# Redesigning a nanobody against a DUF2190 family protein

The target is a DUF2190 family protein from Desulfovibrionaceae.

Target sequence: MAQNHICKGKVLDWTNGTGSDVLSGQAVVVGSIFAVALGDIADGESGVLSISEVYALPKAAEALTQGAKVYWDVDGDPKNGVVGSGALTATALNNVYTGVVMNAAVADAETVNVKINA

Starting nanobody, numbered sequentially along the chain: QVKLQQSGGGLVQPGGSLRLSCAASESIISNYPAGWYRQAPGNQRELVATIAKDGRTAYADSVKGRFTISRDNAKNTVYLQMNNLEPGDTAVYYCNLHPSGLPPDEGLYWGQGTQVTVSS

Predicted starting complex, target first:
């Protein structure tokens, strides 16, 4: 193990300054990092975000192939979901790199399994 | 804690209209996409109308052209205008504010529910 090693880098300690409570499983963007909350984090409190692993996340109405790069559109329209609540898309422009698709998803699928920050 | 207070339901004849209201206890309506859901006895809860922060809307096919979702940020309230009501619209209606990246039925804040009954 190198002497400059700190940790495995799988999680991020984070203080919720958004003005709203964050629920477990919720997508949280910290600068350029896409993350998933590992528990409920009330506004003003600190908690742990996952920045690794595979998550089922809402997707836009487009097909996604295994191994494709996907990006989080924070205002995106998830398939059969609440418009503007966020969705993964293959479109990189103005979106946050999220990770790579673990299993192909058809256009009508509501979620896709993504290994985040891969 | 944010509370969503619903109002505006009731009994109406077929072809009639109702407007449902969903008022937040704090000035947070503009921070979230919002949705209206309904649930009839014995059925799964169904998303009928949604509105994004930027004003884009979407509707279930069963209510398109008859229902209109809107938001008044100054009054901190979300509305559902329901026109040409049919007996099949009978349900308990719920509003919610929805956090980023969760499924529709896992909304952050939910109203208490409002009964709408369409009967002659």
């Amino acid at each position: 193990m190198a002497q400059n090693h700190i940790c495995k880098g799988k999680v991020l300690d984070w203080t919720n300054g958004t003005g709203s409570d964050v629920l477990s499983g919720q997508a949280v963007v910290v600068g350029s990092i896409f993350a998933v909350a590992l528990g409920d984090i009330a506004d003003g409190e600190s908690g742990v975000l996952s920045i690794s692993e595979v998550y089922a996340l809402p997707k836009a109405a487009e097909a996604l192939t295994q191994g494709a790069k996907v990006y989080w559109d924070v205002d995106g329209d998830p398939k059969n979901g609440v418009v503007g609540s966020g969705a993964l898309t293959a479109t990189a422009l103005n979106n946050v790199y999220t990770g790579v698709v673990m299993n192909a998803a058809v256009a009508d699928a509501e979620t896709v399994n993504v290994k985040i920050n891969a | 804690q944010v509370k969503l207070q619903q109002s505006g339901g009731g009994l109406v004849q077929p072809g009639g209209s109702l407007r449902l209201s969903c008022a937040a206890s704090e000035s947070i309506i503009s921070n979230y996409p919002a949705g209206w859901y309904r649930q009839a006895p014995g059925n799964q809860r169904e998303l009928v109308a949604t509105i994004a922060k930027d004003g884009r809307t979407a509707y279930a096919d069963s209510v398109k052209g008859r229902f209109t979702i809107s938001r008044d940020n100054a009054k901190n309230t979300v509305y559902l205008q329901m026109n040409n009501l049919e007996p099949g619209d009978t349900a308990v209606y719920y509003c919610n504010l929805h956090p980023s990246g969760l499924p529709p039925d896992e909304g952050l804040y939910w109203g208490q529910g409002t009964q709408v009954t369409v009967s002659s």

None of these binders has been made or tested, and all structures and outcomes are predictions.

## 1. Ala58 to Arg

The binder's Ala58, in CDR2, only grazes target Val83. Is binding preserved in the Arg58 variant?

It is predicted to be preserved and improved, and this variant becomes the incumbent, the best design so far. Arginine hydrogen-bonds to the backbone of target Pro78 and Gly81. A long, positively charged side chain probably suits this loop, which also carries the acidic Asp77.

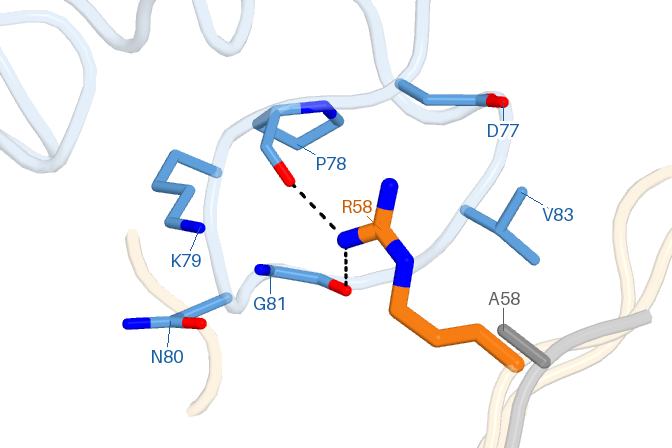
Ala58 to Arg near target Asp77, Pro78, Gly81 and Val83, with the old side chain gray, the new one orange and target residues blue. In every panel, a dashed line is a polar contact in that particular model; only those that persist from model to model count as bonds in the text.

## 2. Thr50 to Val

Thr50, in CDR2, rests on target Val82 and hydrogen-bonds to the backbone of Val83. Does binding survive its replacement with valine intact?

Yes, and predicted binding improves, so Val50 joins Arg58 in the incumbent. Valine has a methyl in place of threonine's hydroxyl and lies against both target valines, suggesting that this patch favors nonpolar contact. Nearby, binder Arg58 trades its bond to target Pro78 for a salt bridge with Asp77. Binder Pro33 and Pro104 gain contacts with target Val82 and Gly81 respectively, while framework Leu47 loses both.

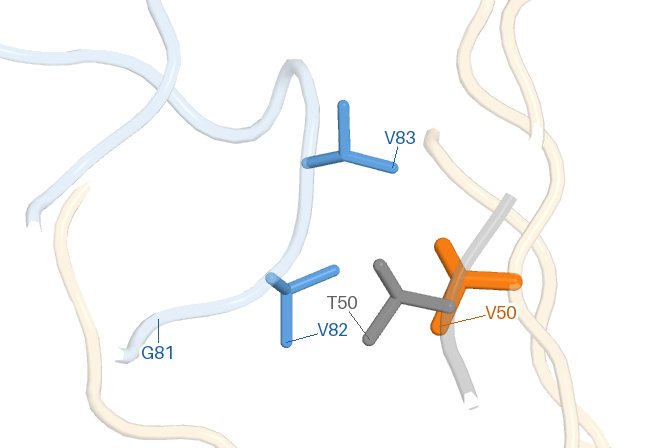
Thr50 to Val beside target Gly81, Val82 and Val83.

## 3. Tyr32 to Trp

Tyr32, in CDR1, leans on target Ser20 and hydrogen-bonds to it. Does tryptophan here cost us anything?

Yes, predicted binding falls sharply, and Tyr32 stays. The variant has no reliably modelled position on the target. The larger double ring may not fit, or may point its hydrogen-bond donor away from the serine.

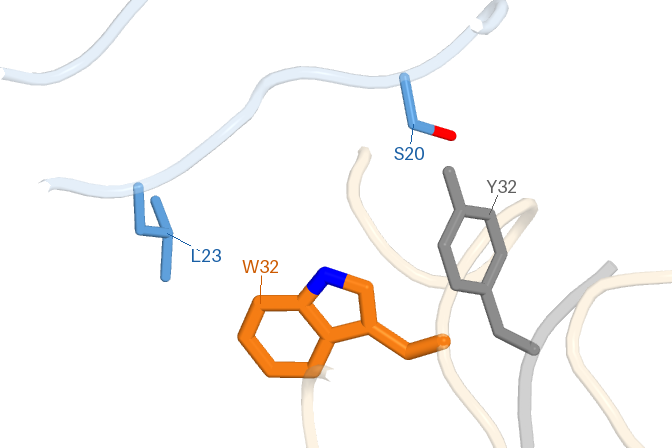
Tyr32 to Trp near target Ser20 and Leu23.

## 4. Glu26 to Tyr and Leu108 to Met

The binder's Glu26, in CDR1, has no lasting contact with the target, while Leu108, in CDR3, sits against target Leu23. Is binding preserved with tyrosine and methionine in their places?

No, it is predicted to be greatly reduced, and neither replacement is kept. No convincing complex emerges. Flexible methionine may fit Leu23 less snugly than leucine does, but the tyrosine could also contribute.

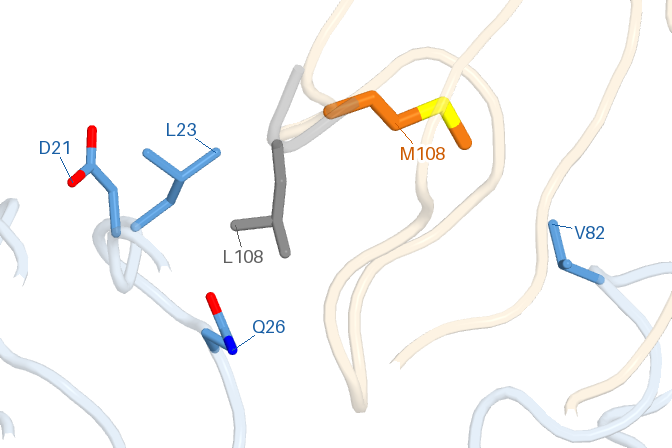
Leu108 to Met near target Asp21, Leu23, Gln26 and Val82.

## 5. Leu108 to Ile

This variant alters only Leu108, the partner of target Leu23. Does binding survive the switch to isoleucine intact?

No, modelled binding weakens severely, and the incumbent stands. The binder's placement becomes uncertain. Isoleucine is as large and as nonpolar as leucine but branches closer to the backbone, so shape seems to matter here, either for the contact or for the conformation of CDR3.

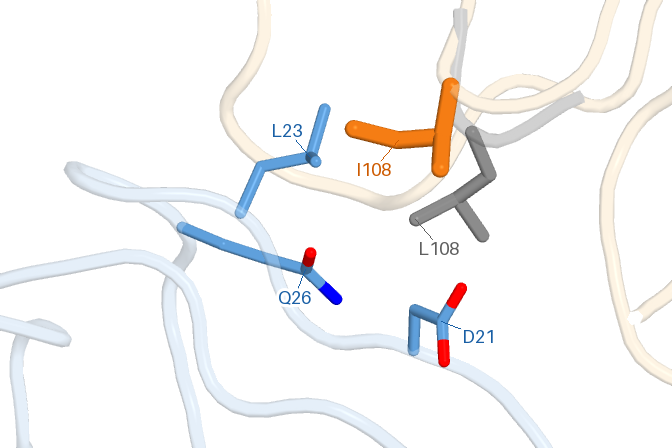
Leu108 to Ile, laid onto the incumbent's pose, near target Asp21, Leu23 and Gln26.

## 6. Arg58 to Gly and Pro104 to Gly

Arg58 pairs with target Asp77 and lies along Val83, while Pro104, in CDR3, covers target Gly81 and Val82. Does replacing both with glycine cost us anything?

Yes, much of the predicted binding is lost, and the variant is dropped. It finds no dependable binding orientation. Glycine removes two side chains facing the same target loop and may loosen the binder's backbone, though the two effects cannot be separated.

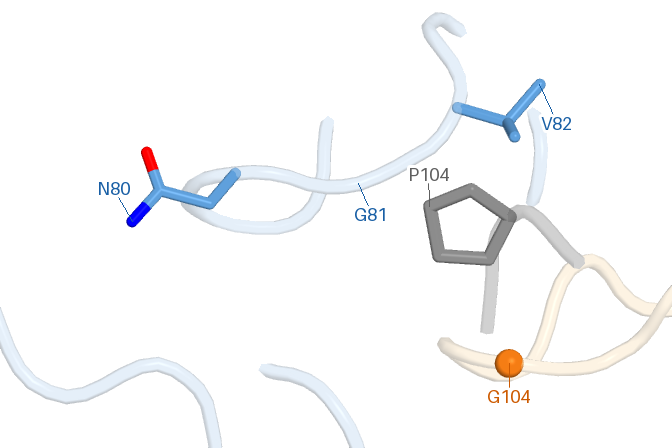
Pro104 to Gly, laid onto the incumbent's pose, near target Asn80, Gly81 and Val82.

## 7. Val50 to Thr and Leu102 to Gly

Val50 contacts target Val82 and Val83, and Leu102, in CDR3, nestles against target Leu23, Gly25 and Gln26. Is binding preserved with threonine at 50 and glycine at 102?

No, the predicted reduction is large, and the incumbent stays. Thr50 recovers its backbone hydrogen bond, but Gly102 merely brushes target Gln26, Ala27 and Pro58. Binder Arg58 also gives up its salt bridge and returns to its earlier backbone partners. Reverting position 50 undoes a known gain, and losing leucine's nonpolar surface probably adds to the damage.

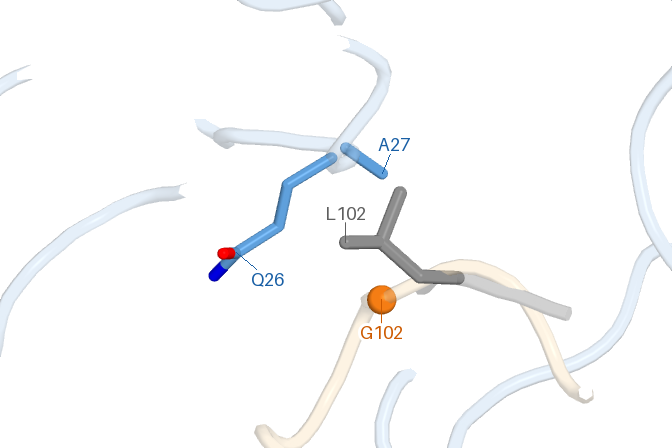
Leu102 to Gly near target Gln26 and Ala27, with the old binder laid onto the new pose.

## 8. Ile28 to Asn and Ser100 to Asn

Ile28, in CDR1, only skims target Gly19. Ser100, in CDR3, forms a backbone-to-backbone hydrogen bond with target Ala27. Does binding survive asparagine at both positions intact?

No, it is predicted to weaken, and both replacements are discarded. Asn28 makes no consistent contact. Asn100 keeps the Ala27 bond, meets target Trp72, and hydrogen-bonds to it and to the backbone of Val74 and Ser85. These added contacts do not explain the decline; losing Ile28 might unsettle CDR1, but that replacement is not tried alone.

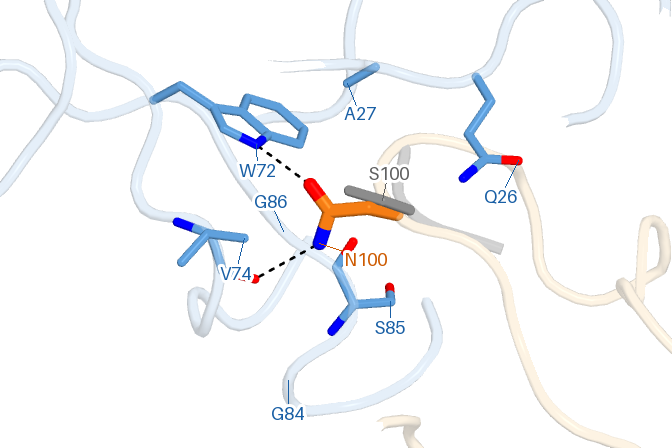
Ser100 to Asn among target Gln26, Ala27, Trp72, Val74 and Ser85.

## 9. Glu106 to Asp

Glu106, in CDR3, makes only glancing contact with target Leu23. Does shortening it to aspartate cost us anything?

Yes, there is a large loss of predicted binding, so Glu106 remains. Asp106 has no stable target contact, and binder Ser100 gains a hydrogen bond to the backbone of target Ser85. Such small changes do not account for the result. A charge held closer to the backbone might disturb the loop.

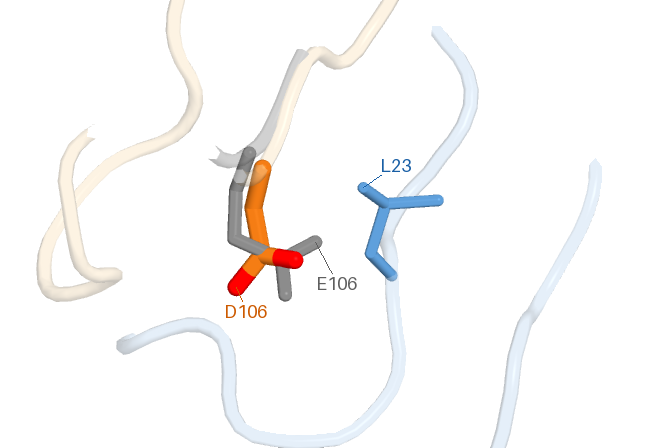
Glu106 to Asp near target Leu23.

## 10. His98 to Phe and Ser100 to Arg

His98, in CDR3, presses against target Val82, and Ser100 holds its backbone bond to target Ala27. Is binding preserved in the variant with Phe98 and Arg100?

No, computed binding is far poorer, and the variant is set aside. No trustworthy arrangement of the two proteins appears. Phenylalanine lacks histidine's polar nitrogens and arginine adds bulk and charge, so either could disrupt this closely fitted stretch.

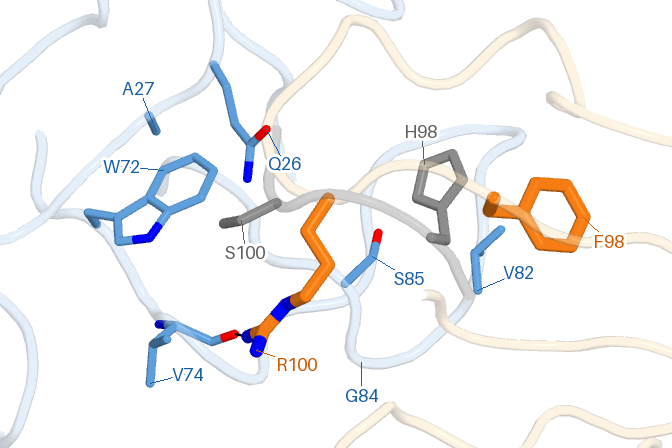
Ser100 to Arg and His98 to Phe near target Ala27, Trp72, Val74, Val82 and Ser85.

## 11. Arg56 to Ser

Arg56, in CDR2, forms a salt bridge with target Asp77, hydrogen-bonds to the backbone of Asp75 and lies against Val83. Does binding survive serine here intact?

No, predicted binding weakens drastically, and Arg56 is retained. The binder no longer settles into a clear position. Serine is short and uncharged, so it probably cannot supply any of the three interactions at this acidic loop.

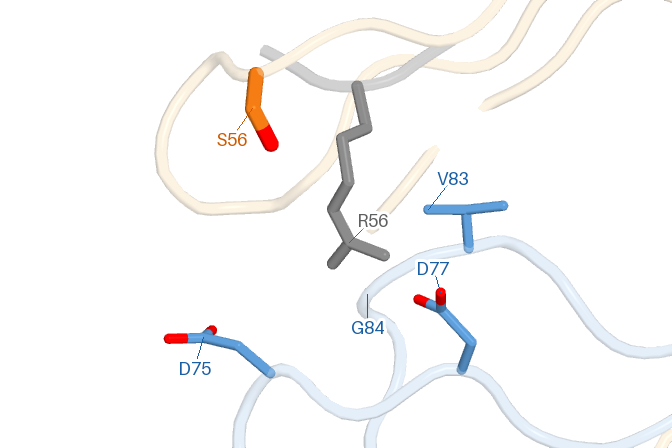
Arg56 to Ser near target Asp75, Asp77, Val83 and Gly84.

## 12. Leu108 to Tyr

Leu108 still rests against target Leu23. Does replacing it with tyrosine cost us anything?

Yes, the expected loss of binding is large, and leucine stays. The modelled complex is again unreliable. With isoleucine also faring badly, and methionine doing so as part of a pair, this position appears to need leucine's particular shape.

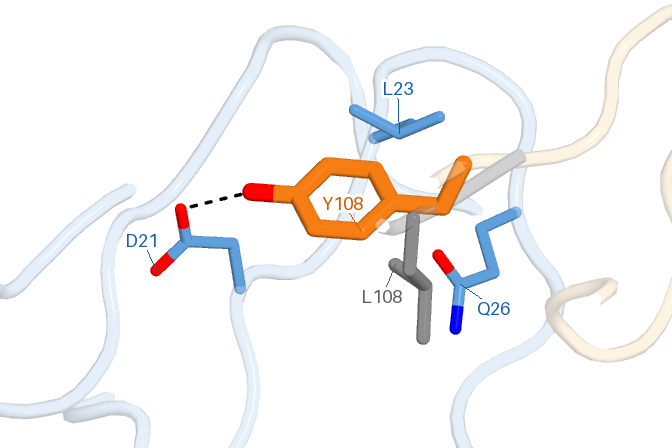
Leu108 to Tyr near target Asp21, Leu23 and Gln26.

## 13. Ser100 to Gln and Pro104 to Arg

Ser100 bonds through its backbone to target Ala27, and Pro104 lies over target Gly81 and Val82. Is binding preserved with glutamine at 100 and arginine at 104?

It is preserved and improved in the prediction, and both replacements enter the incumbent. Gln100 keeps the backbone bond, fits against Ala27, and hydrogen-bonds to target Trp72 and the backbone of Val74 and Ser85. Arg104 touches Gly81 but not Val82. Either could be responsible, and the similar bonds of Asn100 in variant 8 caution against crediting the glutamine.

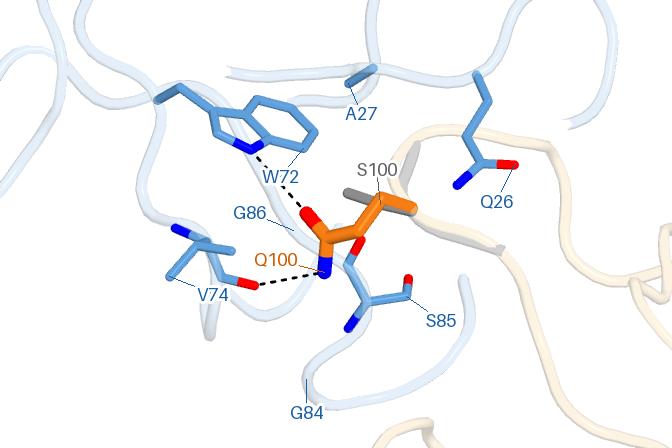
Ser100 to Gln among target Gln26, Ala27, Trp72, Val74 and Ser85.

## 14. His98 to Tyr and Leu102 to Asp

His98 now contacts target Val82 and Ser85, while Leu102 covers target Leu23, Gly25 and Gln26. Does binding survive tyrosine at 98 and aspartate at 102 intact?

No, it is predicted to weaken greatly, and the incumbent is unchanged. The variant cannot be placed on the target with confidence. Aspartate would put a charge against a largely uncharged surface, and tyrosine may crowd the space histidine fills; either could be the cause.

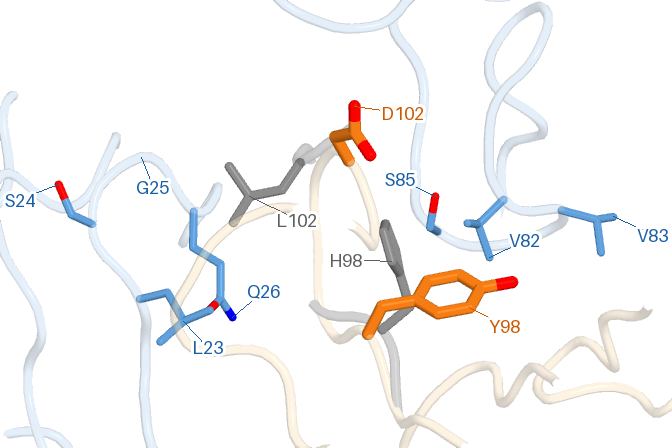
Leu102 to Asp and His98 to Tyr, laid onto the incumbent's pose, near target Leu23, Gly25, Gln26, Val82 and Ser85.

## 15. Tyr32 to His and Glu106 to Ser

Tyr32 touches and hydrogen-bonds to target Ser20, whereas Glu106 now has no persistent target contact. Do histidine at 32 and serine at 106 cost us anything?

No, the variant gains predicted binding and becomes the incumbent. His32 keeps the Ser20 hydrogen bond with a smaller ring, and Ser106 stays clear of the target. Elsewhere, binder Pro99 reaches target Leu23, and Gln100 settles against target Trp72 and Val74. The compact ring, the removal of a negative charge, or both may help CDR3 seat itself.

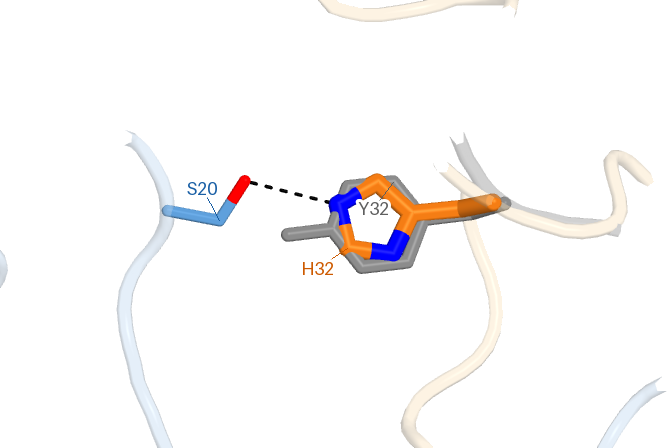
Tyr32 to His beside target Ser20.

## 16. Gly107 to Ser

Gly107, in CDR3, hardly reaches target Leu23. Is binding preserved in the Ser107 variant?

Yes, predicted binding is essentially preserved, but with no gain the incumbent keeps glycine. Serine's contact with Leu23 is just as faint, which suggests that there is room for a small side chain but little for it to do.

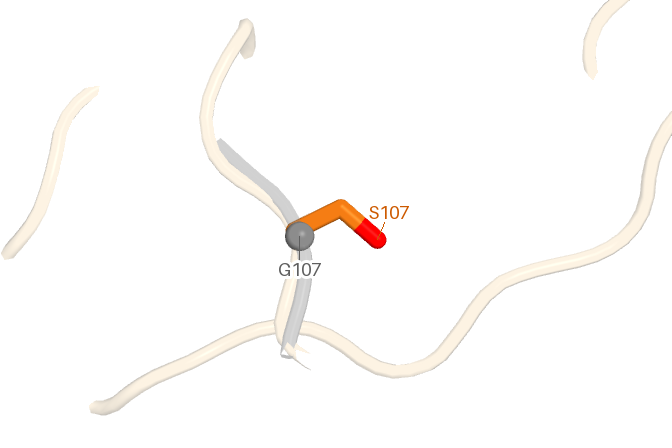
Gly107 to Ser, with no target residue close enough to be drawn.

## 17. Gln100 to Ser

Gln100 contacts target Gln26, Ala27, Trp72 and Val74, with hydrogen bonds to the last three. Does binding survive a return to serine intact?

Yes, it is about the same in the prediction, and the incumbent keeps Gln100. Serine retains only the backbone bond to Ala27, and binder Arg56 slips off target Val83. Glutamine's extra contacts therefore seem to add little. This hints that Arg104 drove the gain in variant 13, although the binder has changed since then.

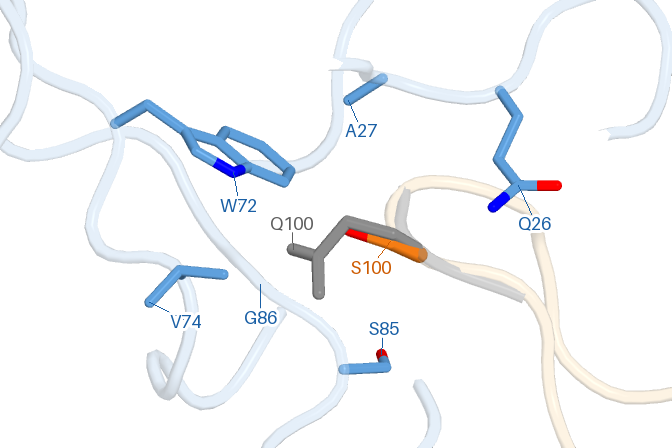
Gln100 to Ser near target Gln26, Ala27, Trp72, Val74 and Ser85.

## 18. Arg58 to Lys

Arg58 forms a salt bridge with target Asp77 and lies along Val83. Does lysine here cost us anything?

There is no clear cost; predicted binding holds, and Arg58 stays. Lysine keeps the Val83 contact without the salt bridge, while binder Arg56 loses touch with target Val83 and Pro99 with target Leu23. Length and positive charge may matter more at this position than one particular bond.

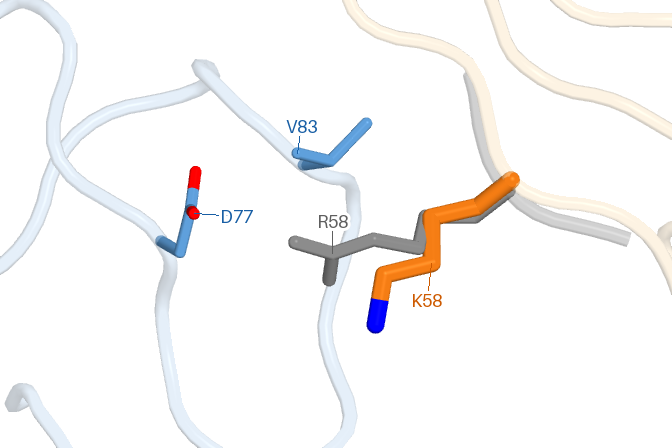
Arg58 to Lys near target Asp77 and Val83.

## What does this target want from a binder?

The best design overall is variant 15, which carries His32, Val50, Arg58, Gln100, Arg104 and Ser106. It is predicted to bind far better than the starting nanobody, with a confidently modelled interface.

Final sequence: QVKLQQSGGGLVQPGGSLRLSCAASESIISNHPAGWYRQAPGNQRELVAVIAKDGRTRYADSVKGRFTISRDNAKNTVYLQMNNLEPGDTAVYYCNLHPQGLPRDSGLYWGQGTQVTVSS

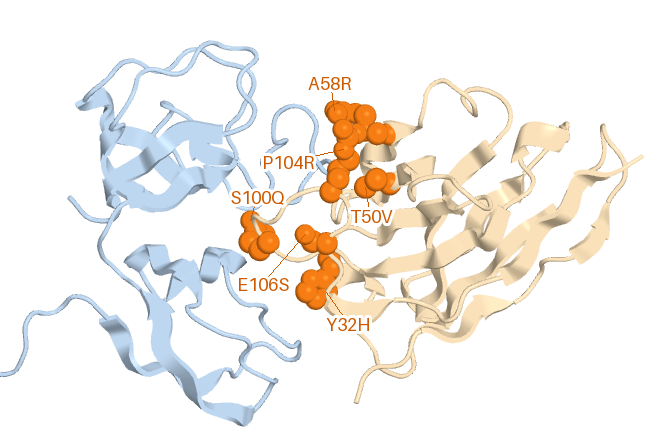
The final complex, with the target pale blue, the binder pale orange and the side chains that differ from the start as orange spheres.

The predictions favor long, positive CDR2 side chains facing target Asp75 and Asp77: arginine at binder position 56 and arginine or lysine at 58. Lys53 also pairs with Asp75 but is never varied. Against target Val82 and Val83, they favor nonpolar valine over threonine at binder position 50.

In CDR3, they favor leucine at 108 against target Leu23. Leu102 and His98 also look worth keeping, although each is replaced only in pairs. The binder's backbone at 100 and 101 bonds to target Ala27 and Ser85, with serine or glutamine serving equally at 100. Arg104, which in the final design bonds to the backbone of target Asn80, and Ser106 each belong to a favorable pair. At binder position 32, histidine or tyrosine supplies a hydrogen bond to target Ser20.

The predictions argue against tryptophan at 32, serine at 56, aspartate at 106, and even a close relative of leucine at 108. Extra hydrogen bonds alone are a poor guide on this surface, where shape and well-placed charge appear to count for more.